Q: The target is an RNase III domain-containing protein: MAAPKKLDKDLMQEREEAWVGDAVLALYMRKLILNEQGRMDGEMFVRCTSNDFLRNIGNATSVEALIGRIYEESGLDEAFAWMEHQLLPVFRQQEKNHQQREAQRGKRKKKR

The starting minibinder is: MKEWEKKLKEAAKLMKRSPEQKKSGDPPIPYEVAQAYFLIKRRLKNDGSISEEEKKELRKVLKEHSKTDNKRLKKFIKLLEELVDEN

A: Every structure and binding outcome here is predicted rather than measured.

Q: What does p.Ala12Lys + p.Lys16Gln + p.Phe38Asn do to the binder? Its Ala12 grazes target Glu73, Lys16 rests on target Glu78, and Phe38 covers target Leu66, Arg69, Ile70 and Glu73.

A: Predicted binding is sharply reduced, and no reliable complex emerges. Small, polar asparagine probably cannot replace a ring on that partly hydrophobic patch, though the other edits may contribute.

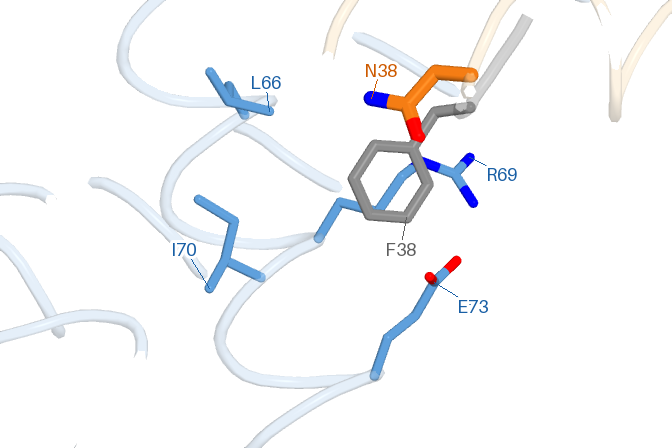
Binder p.Phe38Asn, old side chain gray and new orange, with target Leu66, Arg69, Ile70 and Glu73 in blue. Dashes in these pictures mark polar contacts in a single prediction; the text follows the consensus of the predictions, so the two can differ.

Q: And p.Glu20Lys + p.Ser24Glu + p.Asp47Glu? Only Asp47 reaches the target, brushing its Lys6.

A: Predicted binding is essentially unchanged, so the parent sequence stays. None of the new residues holds a contact, which may explain why.

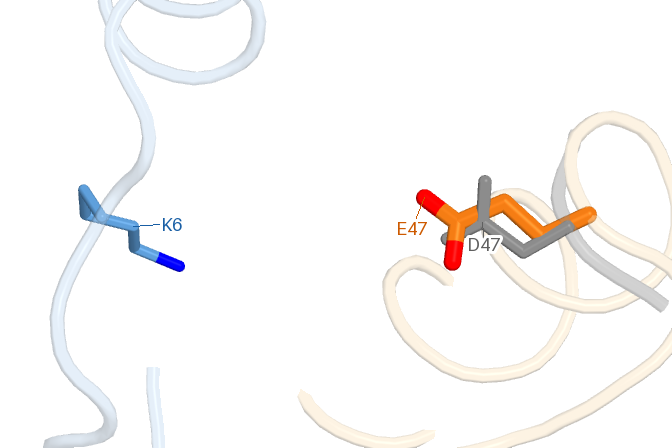
Binder p.Asp47Glu with target Lys6.

Q: What about p.Pro30Arg + p.Gln35Asp + p.Phe38Glu? Pro30 skims target Trp82 and Gln86, while Gln35 hydrogen-bonds to target Arg69 and, like Phe38, lies against target Leu66.

A: That is a large predicted loss, with no dependable placement. Acidic groups would plausibly be costly to bury against leucine.

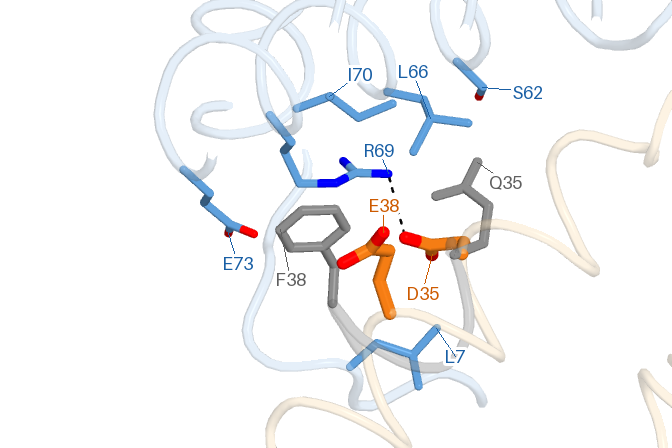
Binder p.Gln35Asp + p.Phe38Glu with target Leu66, Arg69, Ile70 and Glu73.

Q: How does p.Lys16Asn + p.Ile29Val + p.Ala34Ile fare? Lys16 meets target Glu78, Ile29 has a backbone hydrogen bond to target Trp82, and Ala34 touches target Leu66.

A: It is computed to be strongly unfavorable, and the binding mode is uncertain. Branched isoleucine may crowd a space that suits alanine.

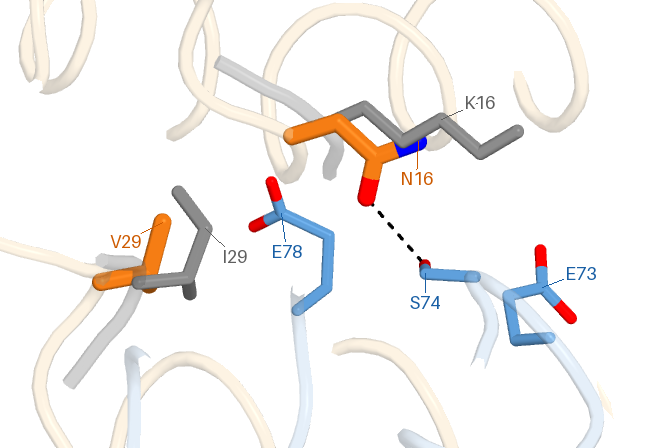
Binder p.Lys16Asn + p.Ile29Val with target Glu73, Ser74 and Glu78.

Q: Next is p.Lys16Thr + p.Arg17Gln + p.Tyr31Phe + p.Ala34Gly. Loop residue Arg17 forms a salt bridge with target Glu78, and helical Tyr31 nestles among target Ile57, Val63, Leu66 and Trp82.

A: The predicted effect is strongly negative, leaving contacts unresolved. Losing the salt bridge or tyrosine's hydroxyl could matter, as could glycine loosening the helix.

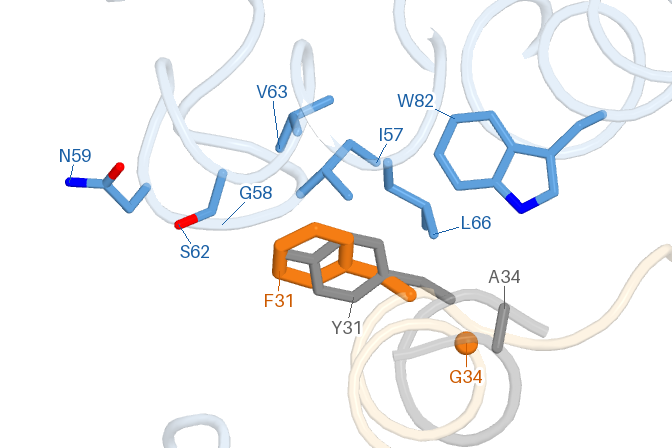
Binder p.Tyr31Phe + p.Ala34Gly with target Ile57, Val63, Leu66 and Trp82.

Q: And p.Lys16Gln + p.Arg17Tyr + p.Tyr31Ile + p.Arg42His? This mutant also alters Arg42, which hydrogen-bonds to target Gln13 and pairs with target Glu17.

A: It is expected to reduce affinity greatly, and it finds no clear docking position. Removing both arginines' salt bridges along with the ring at 31 may be too much.

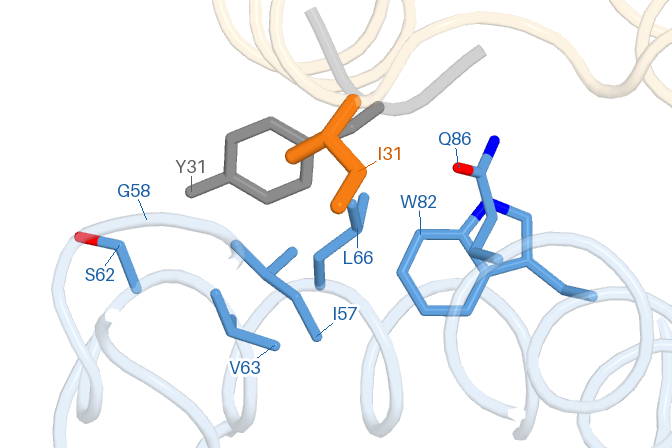
Binder p.Tyr31Ile with target Ile57, Val63, Leu66 and Trp82.

Q: What of p.Ala34Leu + p.Asn46Asp + p.Asp47Glu + p.Leu79Ile? Ala34 sits against target Leu66 and Asp47 near target Lys6; the others lack stable contacts.

A: Predicted binding is reduced, with no trustworthy arrangement. Bulk at 34 is again a suspect, though it is not isolated.

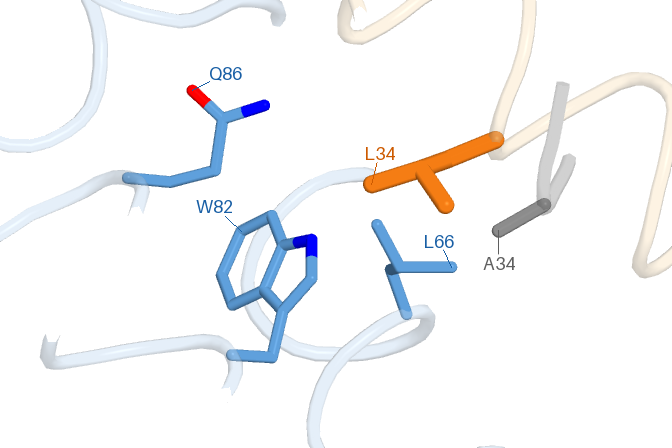
Binder p.Ala34Leu with target Leu66, Trp82 and Gln86.

Q: How about p.Tyr31Phe + p.Phe38Met + p.Asp47Glu? Both original rings lean on target Leu66.

A: A large predicted loss follows, without a convincing complex. Since p.Asp47Glu appears in a neutral mutant, suspicion falls on the missing hydroxyl at 31 or the missing ring at 38.

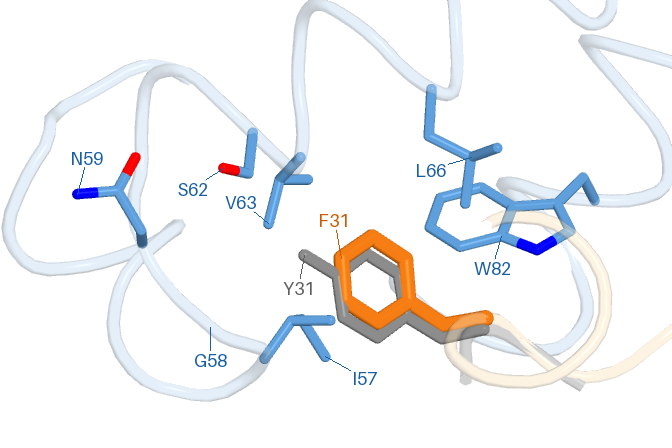
Binder p.Tyr31Phe with target Ile57, Val63, Leu66 and Trp82.

Q: Consider p.Lys16Ile + p.Tyr31Gln + p.Ala34Gly + p.Arg42Ala, where the old residues engage target Glu78, the Leu66 patch, Gln13 and Glu17.

A: This is computed to be highly unfavorable, and its contacts cannot be assigned. It probably sacrifices hydrophobic packing and charge pairing together.

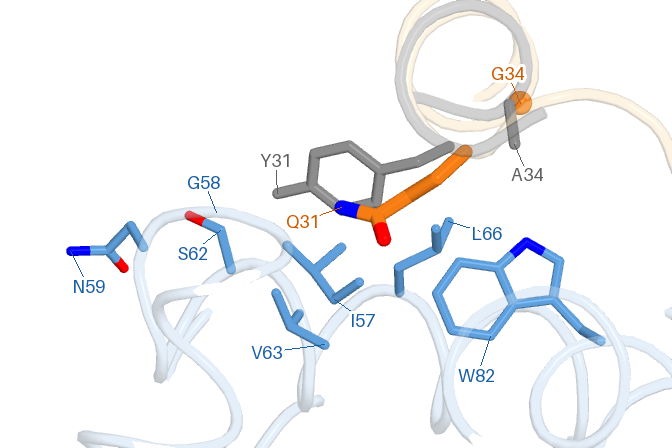
Binder p.Tyr31Gln + p.Ala34Gly, overlaid on the parent's pose, with target Ile57, Val63, Leu66 and Trp82.

Q: And p.Gln21Asp + p.Leu39Lys + p.Asn46Glu? None of these helical positions touches the target consistently.

A: Predicted binding is improved, making this the parent sequence. Glu46 hydrogen-bonds to target Gln13, despite the like charge of target Asp10, and binder Pro28 gains contact with target Ala81. Glutamate's longer reach may help, but the edits share the credit.

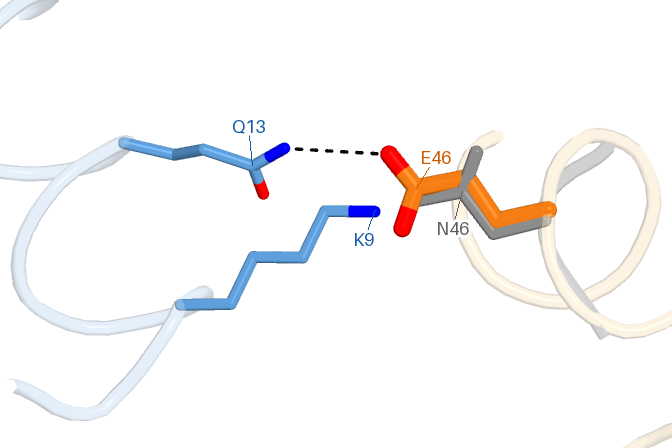
Binder p.Asn46Glu with target Lys9 and Gln13.

Q: What happens with p.Lys16Pro + p.Pro27Gly + p.Tyr31Phe? Lys16 meets target Glu78, Pro27 lies on target His85, and Tyr31 occupies its hydrophobic patch.

A: The predicted effect is heavily negative. Pro16 keeps its contact, but Gly27 scarcely reaches target His85 and Phe31 loses target Ile57. Hydrogen bonds to target Trp82 and Arg69 also vanish, suggesting a wider loosening.

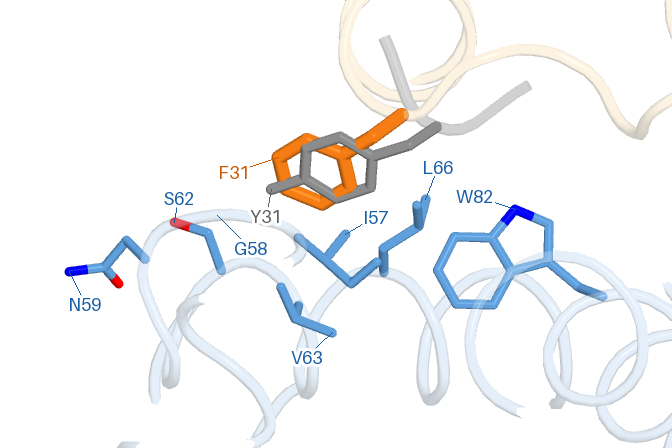
Binder p.Tyr31Phe with target Ile57, Val63, Leu66 and Trp82.

Q: And p.Arg17Asn + p.Tyr31Ile + p.Ala34Trp? Arg17 pairs with target Glu78, and the other two touch target Leu66.

A: Affinity is expected to fall steeply, and no settled pose appears. Tryptophan may overfill position 34 while the other edits remove a charge and a ring.

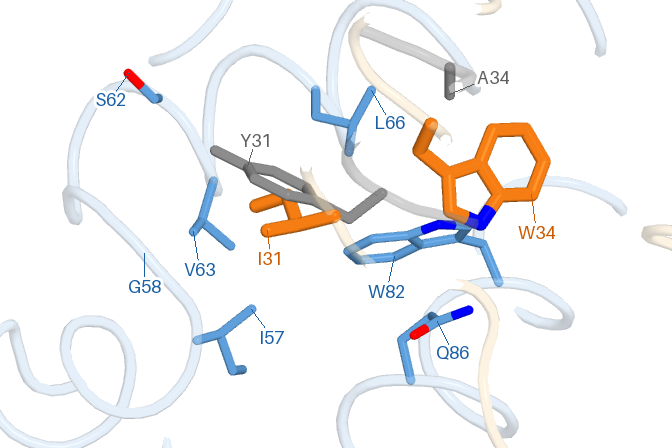
Binder p.Tyr31Ile + p.Ala34Trp with target Ile57, Val63, Leu66 and Trp82.

Q: What about p.Tyr31Ile + p.Tyr37Arg + p.Arg42Ser? Alongside two familiar positions, it replaces Tyr37, which hydrogen-bonds to target Glu73.

A: Predicted binding is greatly reduced, with the geometry left in doubt. Arginine could in principle pair with that glutamate, but apparently nothing offsets the interactions removed.

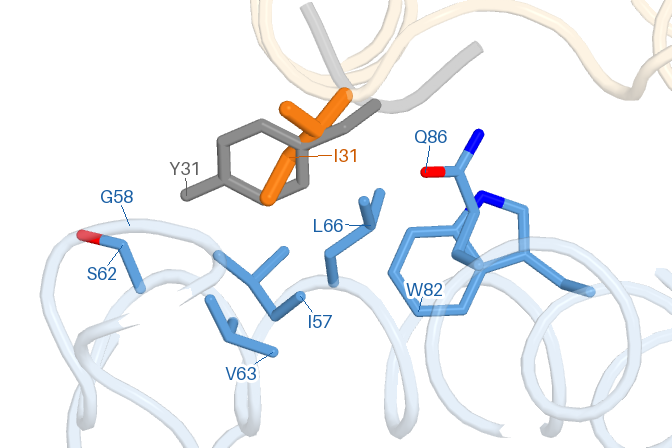
Binder p.Tyr31Ile with target Ile57, Val63, Leu66 and Trp82.

Q: How does p.Ser24Glu + p.Asp26Ser + p.Ile29Val + p.Glu32Lys fare? Only Ile29 has a lasting contact, its backbone bond to target Trp82.

A: It is computed to be favorable and becomes the parent sequence. Val29 keeps that bond, and the other new residues stay clear. Binder Met15 and Tyr31 gain target Ile70 and Gly58, respectively, while Gln35 loses its bond to target Arg69. The edited residues' contacts do not explain the gain.

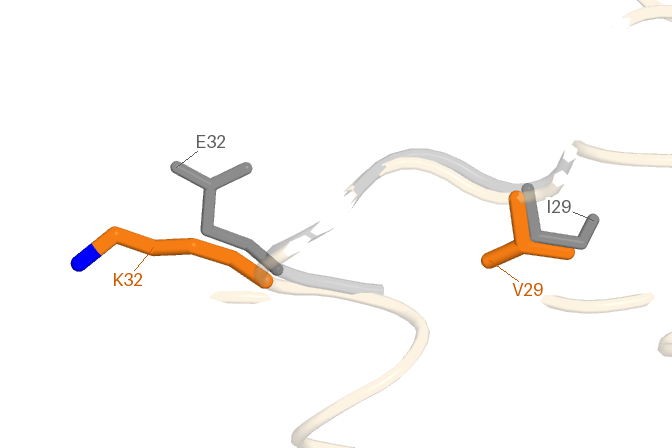
Binder p.Ile29Val + p.Glu32Lys, with no target residue close enough to draw.

Q: Next is p.Lys16Gly + p.Tyr31Phe + p.Lys56Glu + p.Asn70Ser. Lys16 now rests on target Ser74 and Glu78, Tyr31 fills its patch, and binder Lys56 and Asn70 make no regular contact.

A: The predicted loss is large. Gly16 only grazes its partners, and Phe31 trades target Ile57 and Gly58 for Ser62. The hydroxyl may help seat the ring, although losing the lysine could also matter.

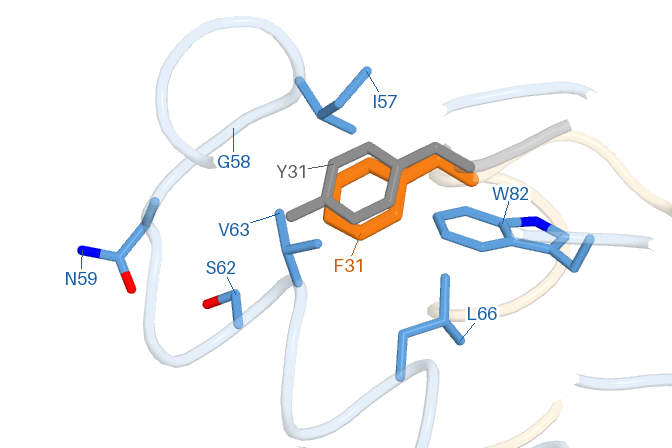
Binder p.Tyr31Phe with target Ile57, Gly58, Ser62, Val63, Leu66 and Trp82.

Q: And p.Gln35Glu + p.Glu46Asp + p.Asp47Glu + p.Phe76Met? Gln35 brushes target Leu66, Glu46 engages target Lys9 and Gln13, Asp47 pairs with target Lys6, and Phe76 has no steady partner.

A: The predicted effect is negative. Both salt bridges survive and Glu35 settles on target Leu66, but Asp46 loses the bond to target Gln13, perhaps because it is shorter. Contacts lost elsewhere, with target Gly58, Ile70 and Glu78, may add to the cost.

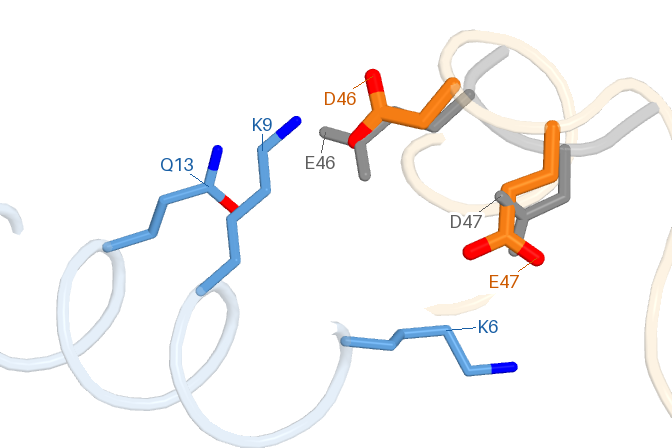
Binder p.Glu46Asp + p.Asp47Glu with target Lys6, Lys9 and Gln13.

Q: What of p.Pro27His + p.Phe38Trp + p.Glu46Trp? Pro27 touches target His85, Phe38 covers target Leu66, Arg69, Ile70 and Glu73, and Glu46 sits by target Lys9, Asp10 and Gln13.

A: This is a predicted gain, and the edits carry forward. His27 hydrogen-bonds to target Glu78, makes a backbone bond to target Gln86, and lies against target Ala81 and Trp82. Trp38 keeps only target Arg69 and Glu73, while Trp46 spreads over target Lys9, Asp10 and Gln13. Extra loop bonds and relief of charge repulsion at 46 may help, but no edit is isolated.

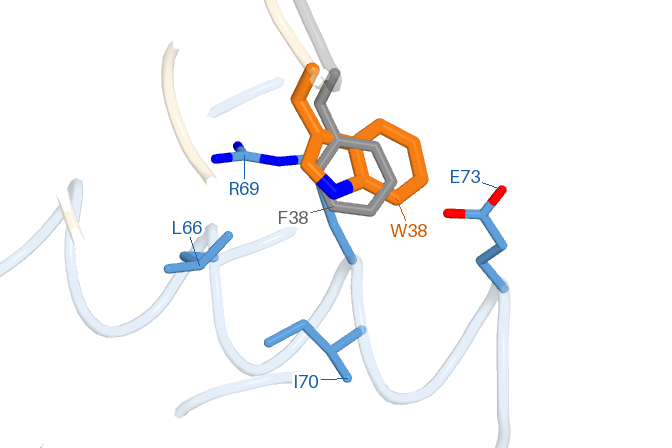
Binder p.Phe38Trp with target Leu66, Arg69, Ile70 and Glu73.

Q: Which design is best overall?

A: That mutant, with a confidently modelled interface and predicted binding far above the start: MKEWEKKLKEAAKLMKRSPEDKKEGSHPVPYKVAQAYWKIKRRLKWDGSISEEEKKELRKVLKEHSKTDNKRLKKFIKLLEELVDEN

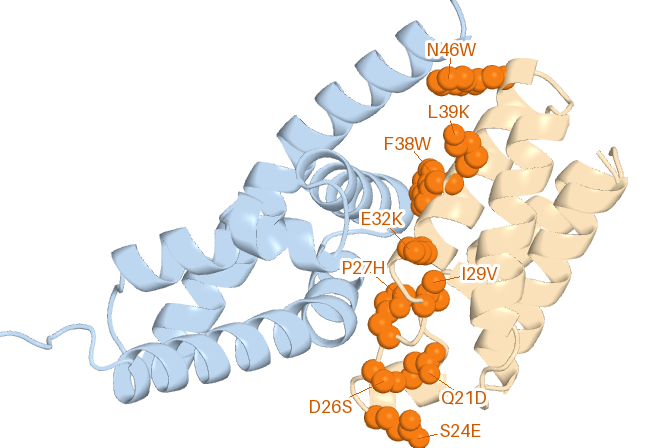
The final complex, target pale blue and binder pale orange, with side chains that differ from the start as orange spheres.

Q: What does this target want from a binder?

A: The predictions favor a binder helix with tyrosine at 31 and small alanine at 34 against target Leu66, plus an aromatic ring at 38. Polar partners surround this core: binder Arg17 for target Glu78, Tyr37 and Lys41 for target Glu73, Arg42 for target Glu17, Arg43 for target Asp10, and Asp47 for target Lys6. At the edges, they favor a combination including histidine at 27 and tryptophan at 46, with the backbone bond at 29 preserved.

They disfavor mutants that replace Tyr31, even with phenylalanine, resize Ala34, remove the ring at 38, or strip the charges at 16, 17 and 42. Because the edits come in groups, each single-position preference remains an inference.